Designing a minibinder for a PadR-family regulator

The target is an Actinomycetes protein containing the N-terminal domain of a PadR transcription regulator. The site combines a helical surface bearing tyrosine, methionine and proline with an arginine-rich loop.

Target sequence: MADGNPQLTPAAFQTLLALAKGRAHGYAIMGFVDEVSGGTDRLGPGTLYRTLGRLVADGLVEEAPDASEDQPHDSRRRYYRLTRAGREVAAREAEFLSRLVAVADQAGLLKRAESA

Starting binder, a helical design of 66 residues: PSDREIARLIRALWENDNPEAIRALRRLIRSRRGKRTVRRLAEEYFEENGMEYEFGDFFEWLEARA

All structures and outcomes here come from computed models of the interface, with nothing measured. Each candidate is compared with the template, the best design so far, from which it is made.

The first candidate makes the swap G56L in the binder's fourth helix, where the glycine has no consistent contact with the target. The calculation favors it. Leu56 lies against target Arg76 and Arg77, probably using the nonpolar stretches of their side chains as a packing surface. This becomes the template.

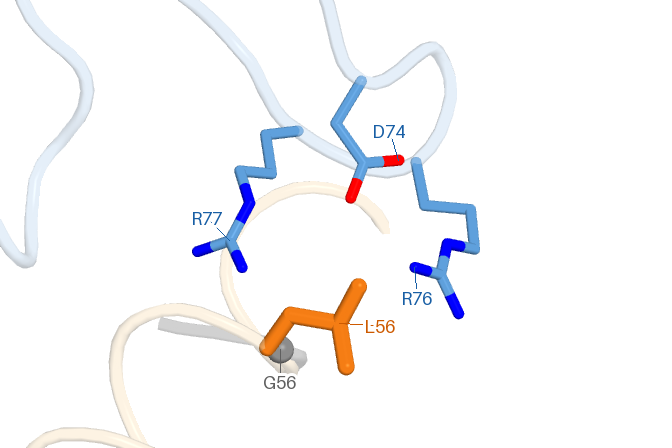
G56L beside target Asp74, Arg76 and Arg77, with the old residue gray, the new one orange and target residues blue. Each close-up shows one of several predicted models, with close polar atoms joined by dashes; a bond that most other predictions lack is treated as absent in the text.

E60I replaces a glutamate, one turn along, that rests on target Tyr27 and forms a salt bridge with Arg77. This is expected to hurt. Isoleucine keeps the tyrosine contact but cannot pair with the arginine, which is the likely cost.

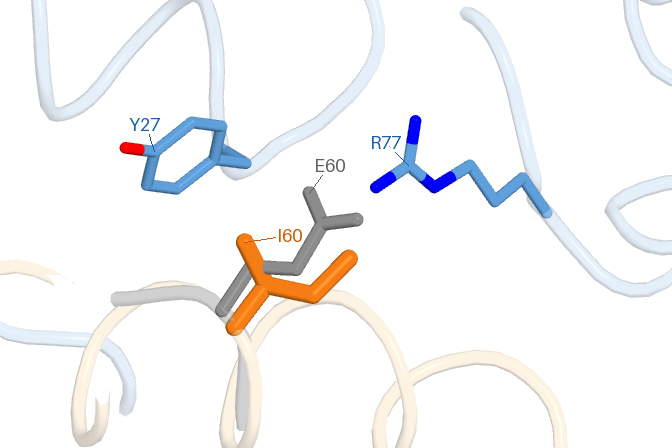
E60I with target Tyr27 and Arg77.

D17T alters a binder loop whose aspartate touches target Gly44 and hydrogen-bonds to Thr47 and to the backbone of Gly46 and Thr47. The swap is predicted to weaken binding. Threonine retains only the bond to the Thr47 side chain. A carboxylate probably suits the exposed backbone amides at the start of this target helix better.

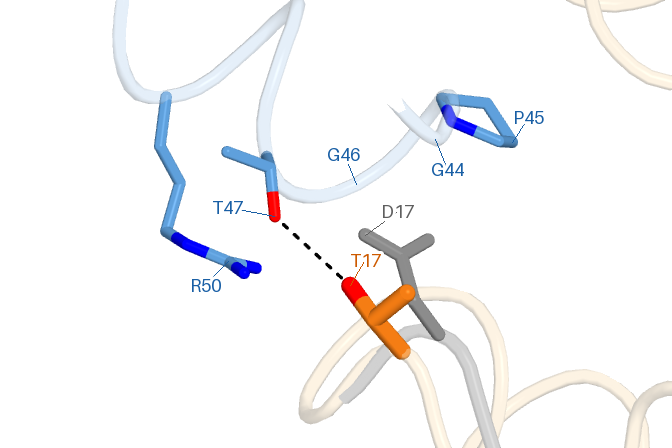
D17T near target Gly44, Pro45, Gly46 and Thr47.

D17N changes the same aspartate, alongside W61I, which removes a fourth-helix tryptophan spanning target Tyr27, Met30, Gly44 and Pro45. The pair is strongly disfavored by the calculation. The binder can no longer be placed reliably, so contacts cannot tell us which swap is responsible.

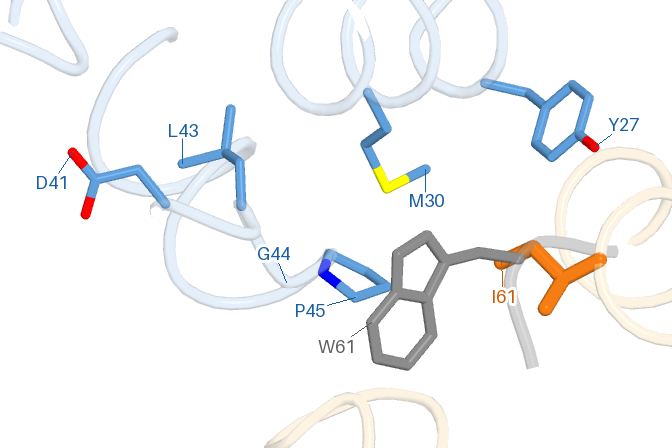
W61I with target Tyr27, Met30, Gly44 and Pro45.

The next candidate combines L56A and W61Y, changing the leucine on target Arg76 and Arg77 and the tryptophan on the patch around Met30. Together they are expected to hurt. Ala56 loses Arg76 and Tyr61 loses Tyr27. Smaller side chains seem to cover too little surface, though either swap could dominate.

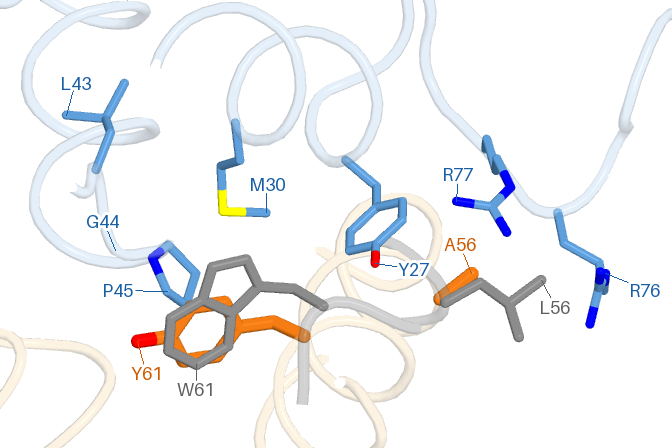
W61Y and L56A with target Tyr27, Met30, Pro45, Arg76 and Arg77.

F58E and R65A replace two fourth-helix residues, a phenylalanine against target Pro45 and an arginine paired with target Asp34. Binding is predicted to weaken sharply. Glu58 still meets the proline, while Ala65 has no lasting partner. A charge against a nonpolar ring is plausibly costly, but the lost salt bridge may also matter.

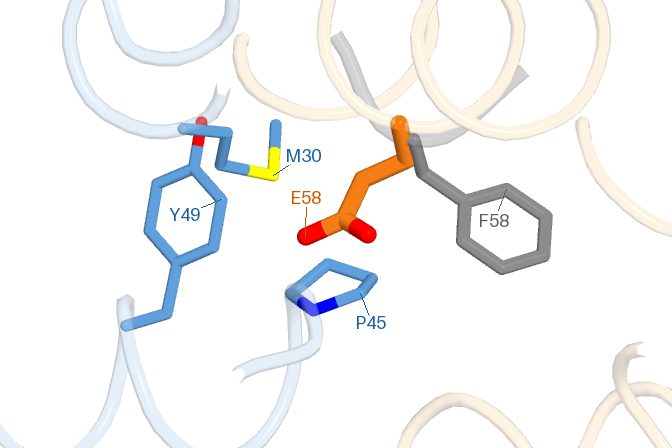
F58E near target Met30, Pro45 and Tyr49.

W61L changes only the tryptophan that covers target Tyr27, Met30, Gly44 and Pro45. The calculation disfavors it. Leucine reaches all but Gly44, and binder Arg65 loses its bridge to target Asp34. Being hydrophobic is apparently not enough here, and the breadth of the indole ring probably matters.

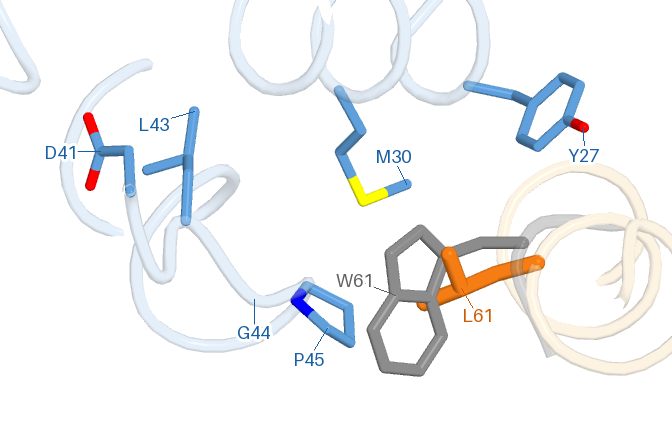
W61L against target Tyr27, Met30, Gly44 and Pro45.

L56Y and W61D again replace the leucine on the target's arginine loop and the tryptophan on its nonpolar patch. This combination is expected to hurt badly. No dependable binding arrangement emerges. Aspartate is chemically a poor match for that patch, but its effect cannot be separated from the tyrosine's.

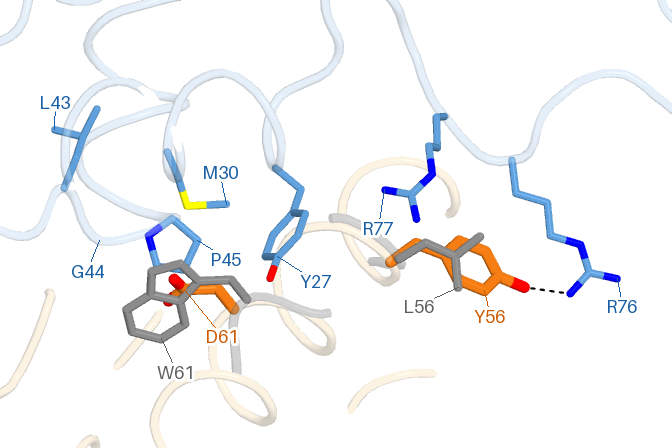
W61D and L56Y with target Tyr27, Met30, Pro45, Arg76 and Arg77.

E54L removes a fourth-helix glutamate that leans on target Tyr49 and pairs with Arg78. The prediction is weaker binding. Leucine keeps Tyr49 but gives up the salt bridge, and binder Tyr53 and Leu56 both lose target Arg76. The charge pair may help hold the arginine loop against the binder.

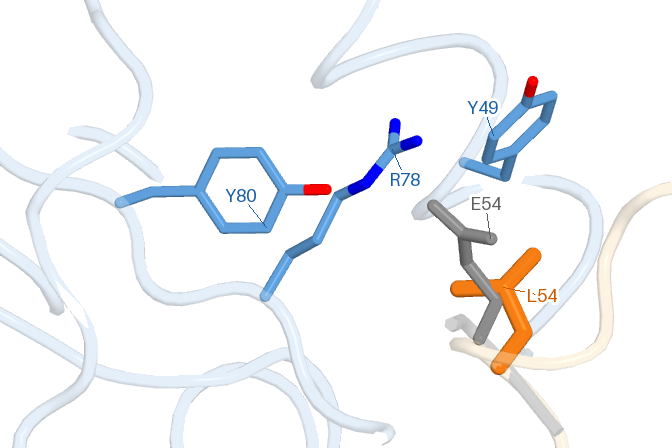
E54L with target Tyr49, Arg78 and Tyr80.

E54D shortens that same glutamate, while E60Q neutralizes the one contacting target Tyr27 and Arg77. The pair is expected to help, and both swaps enter the template. Asp54 keeps Tyr49 and the Arg78 bridge and adds a hydrogen bond to target Tyr80. Gln60 stays on Tyr27 and hydrogen-bonds to Arg77. Nearby, binder Met51 gains target Tyr49, although binder Asp57 loses its bonds to target Gly26 and Tyr49. The shorter acid may fit more snugly, but neither swap is tested alone.

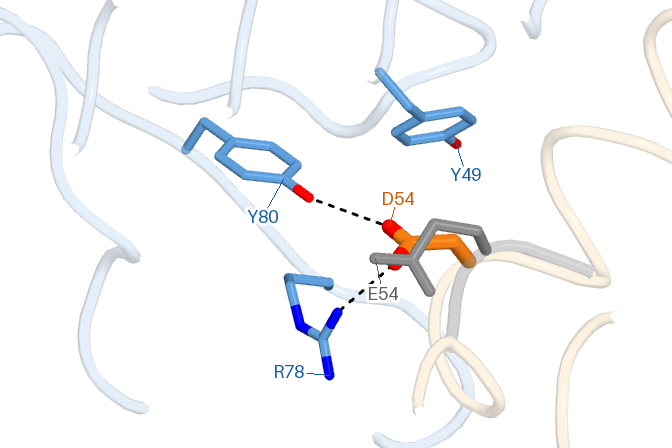
E54D with target Tyr49, Arg78 and Tyr80.

D54G strips away the side chain now engaging target Tyr49, Arg78 and Tyr80. It is disfavored by the calculation. Glycine only grazes Tyr49, and binder Tyr53 loses its main-chain hydrogen bond to target Arg78. As with leucine, the missing acid is a likely cause, and glycine may also loosen the helix.

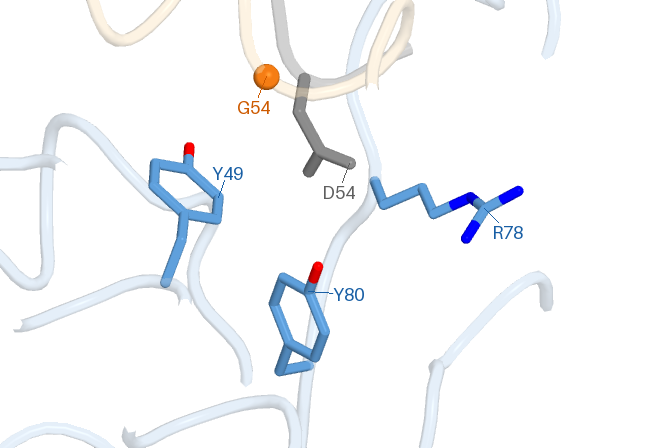
D54G with target Tyr49, Arg78 and Tyr80.

D57L replaces a fourth-helix aspartate bonded to target His25, Arg77 and the Tyr27 backbone, and Q60F replaces the glutamine on Tyr27 and Arg77. The two are predicted to weaken binding greatly. The model cannot settle on a trustworthy complex. Neither new side chain can make the old polar bonds, which may be why.

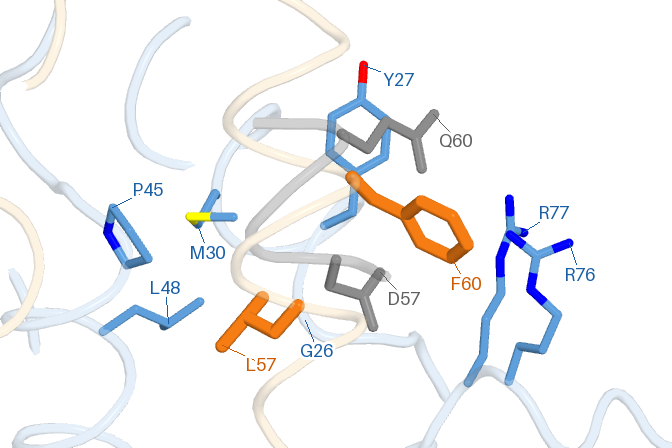
D57L and Q60F with target Gly26, Tyr27, Arg76 and Arg77.

W14M changes a first-helix tryptophan that touches target Tyr49 and bonds through its backbone to Arg50, while F58A trims the phenylalanine on target Pro45. The calculation favors this candidate, making it the template. Met14 and Ala58 both touch Pro45. Binder Arg26 and Trp61 gain contacts with target Asp41, and binder Asp57 regains its bond to the target's Gly26 backbone. Removing bulky rings may let the binder settle differently, though the credit belongs to the pair.

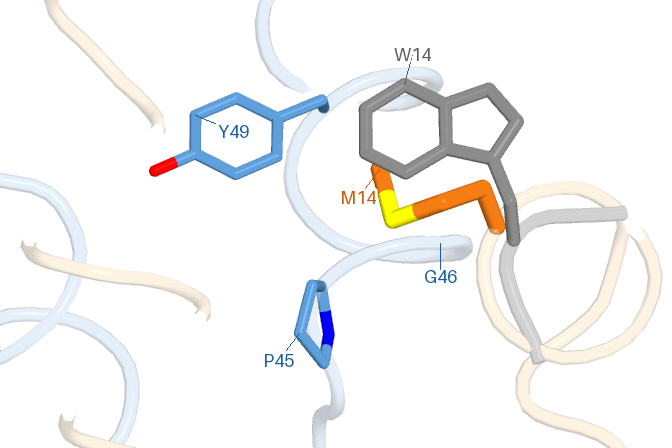
W14M near target Pro45, Gly46 and Tyr49.

R65E reverses the charge of an arginine that by now touches target Thr40 and pairs with Asp41. Predicted binding hardly changes, and the template stays. Glu65 finds target Arg42 instead, so one salt bridge perhaps makes up for the contacts lost around Asp41.

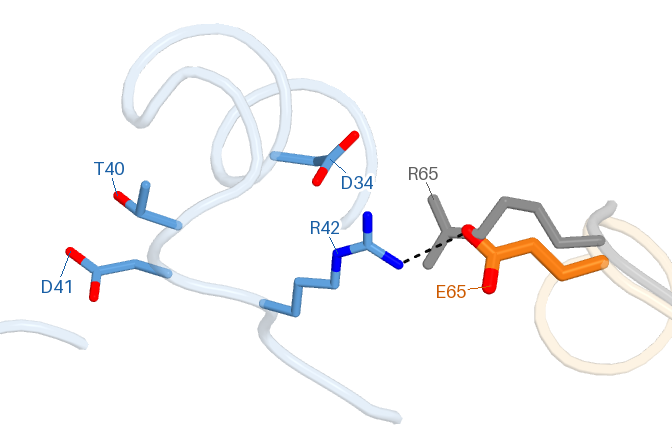
R65E with target Asp34, Thr40, Asp41 and Arg42.

E15W replaces a first-helix glutamate whose backbone hydrogen-bonds to target Arg50. It is expected neither to help nor to hurt, and is not kept. Tryptophan makes the same bond, presumably because the side chain plays no part in it.

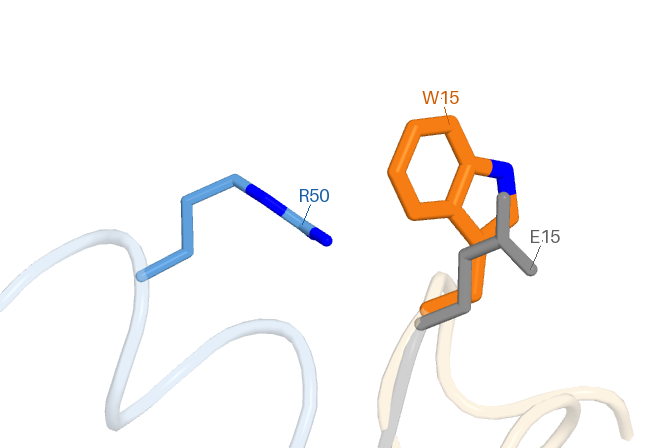
E15W beside target Arg50.

Y53L changes a fourth-helix tyrosine lying against target Arg76 and Arg78, and Q60V changes the glutamine on target Tyr27 and Arg77. The calculation heavily disfavors the combination. Leu53 keeps Arg78, including the main-chain bond, but loses Arg76, and Val60 keeps only Tyr27. Both losses may contribute, the second echoing the isoleucine at that position.

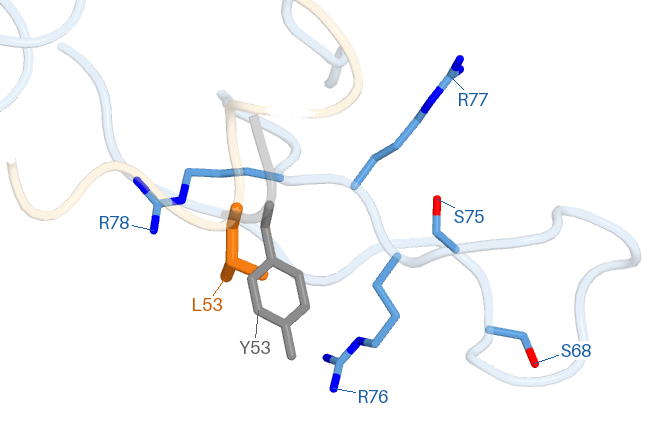
Y53L with target Arg76, Arg77 and Arg78.

R26A removes an arginine in the binder's second helix that pairs with target Asp41. Binding is predicted to stay about the same, so the template is retained. Alanine makes no persistent contact, suggesting that this salt bridge adds little, as is common for charge pairs exposed to water.

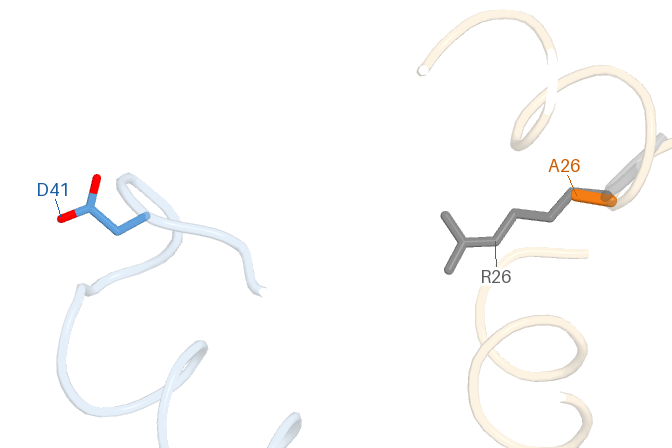
R26A beside target Asp41.

The best design carries W14M, E54D, G56L, F58A and E60Q. The calculation strongly favors it over the start, and its interface is predicted with confidence.

Final sequence: PSDREIARLIRALMENDNPEAIRALRRLIRSRRGKRTVRRLAEEYFEENGMEYDFLDAFQWLEARA

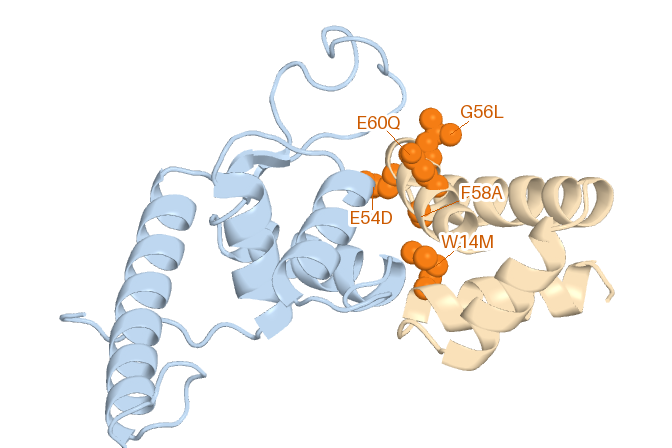
The final complex, with the target pale blue, the binder pale orange and side chains that differ from the start as orange spheres.

The predictions favor a binder whose fourth helix carries most of the interface, supported by Asp17 at the target's Gly46 and Thr47 backbone. Facing the target's arginine loop, they favor acids at binder positions 54 and 57, leucine at 56, and a polar residue at 60 that can bond to target Arg77. Tyrosine looks useful at 53, although it, like Asp57, is changed only in a pair. The target's Tyr27, Met30 and Pro45 patch prefers tryptophan at binder position 61 to every alternative tried.

Smaller nonpolar residues at binder positions 14 and 58 are favored together, while 15, 26 and 65 tolerate the single swaps tried. The calculations argue against shrinking Trp61, trading the polar contacts at 17, 54, 57 or 60 for side chains that cannot reproduce them, and probably placing a charge against target Pro45.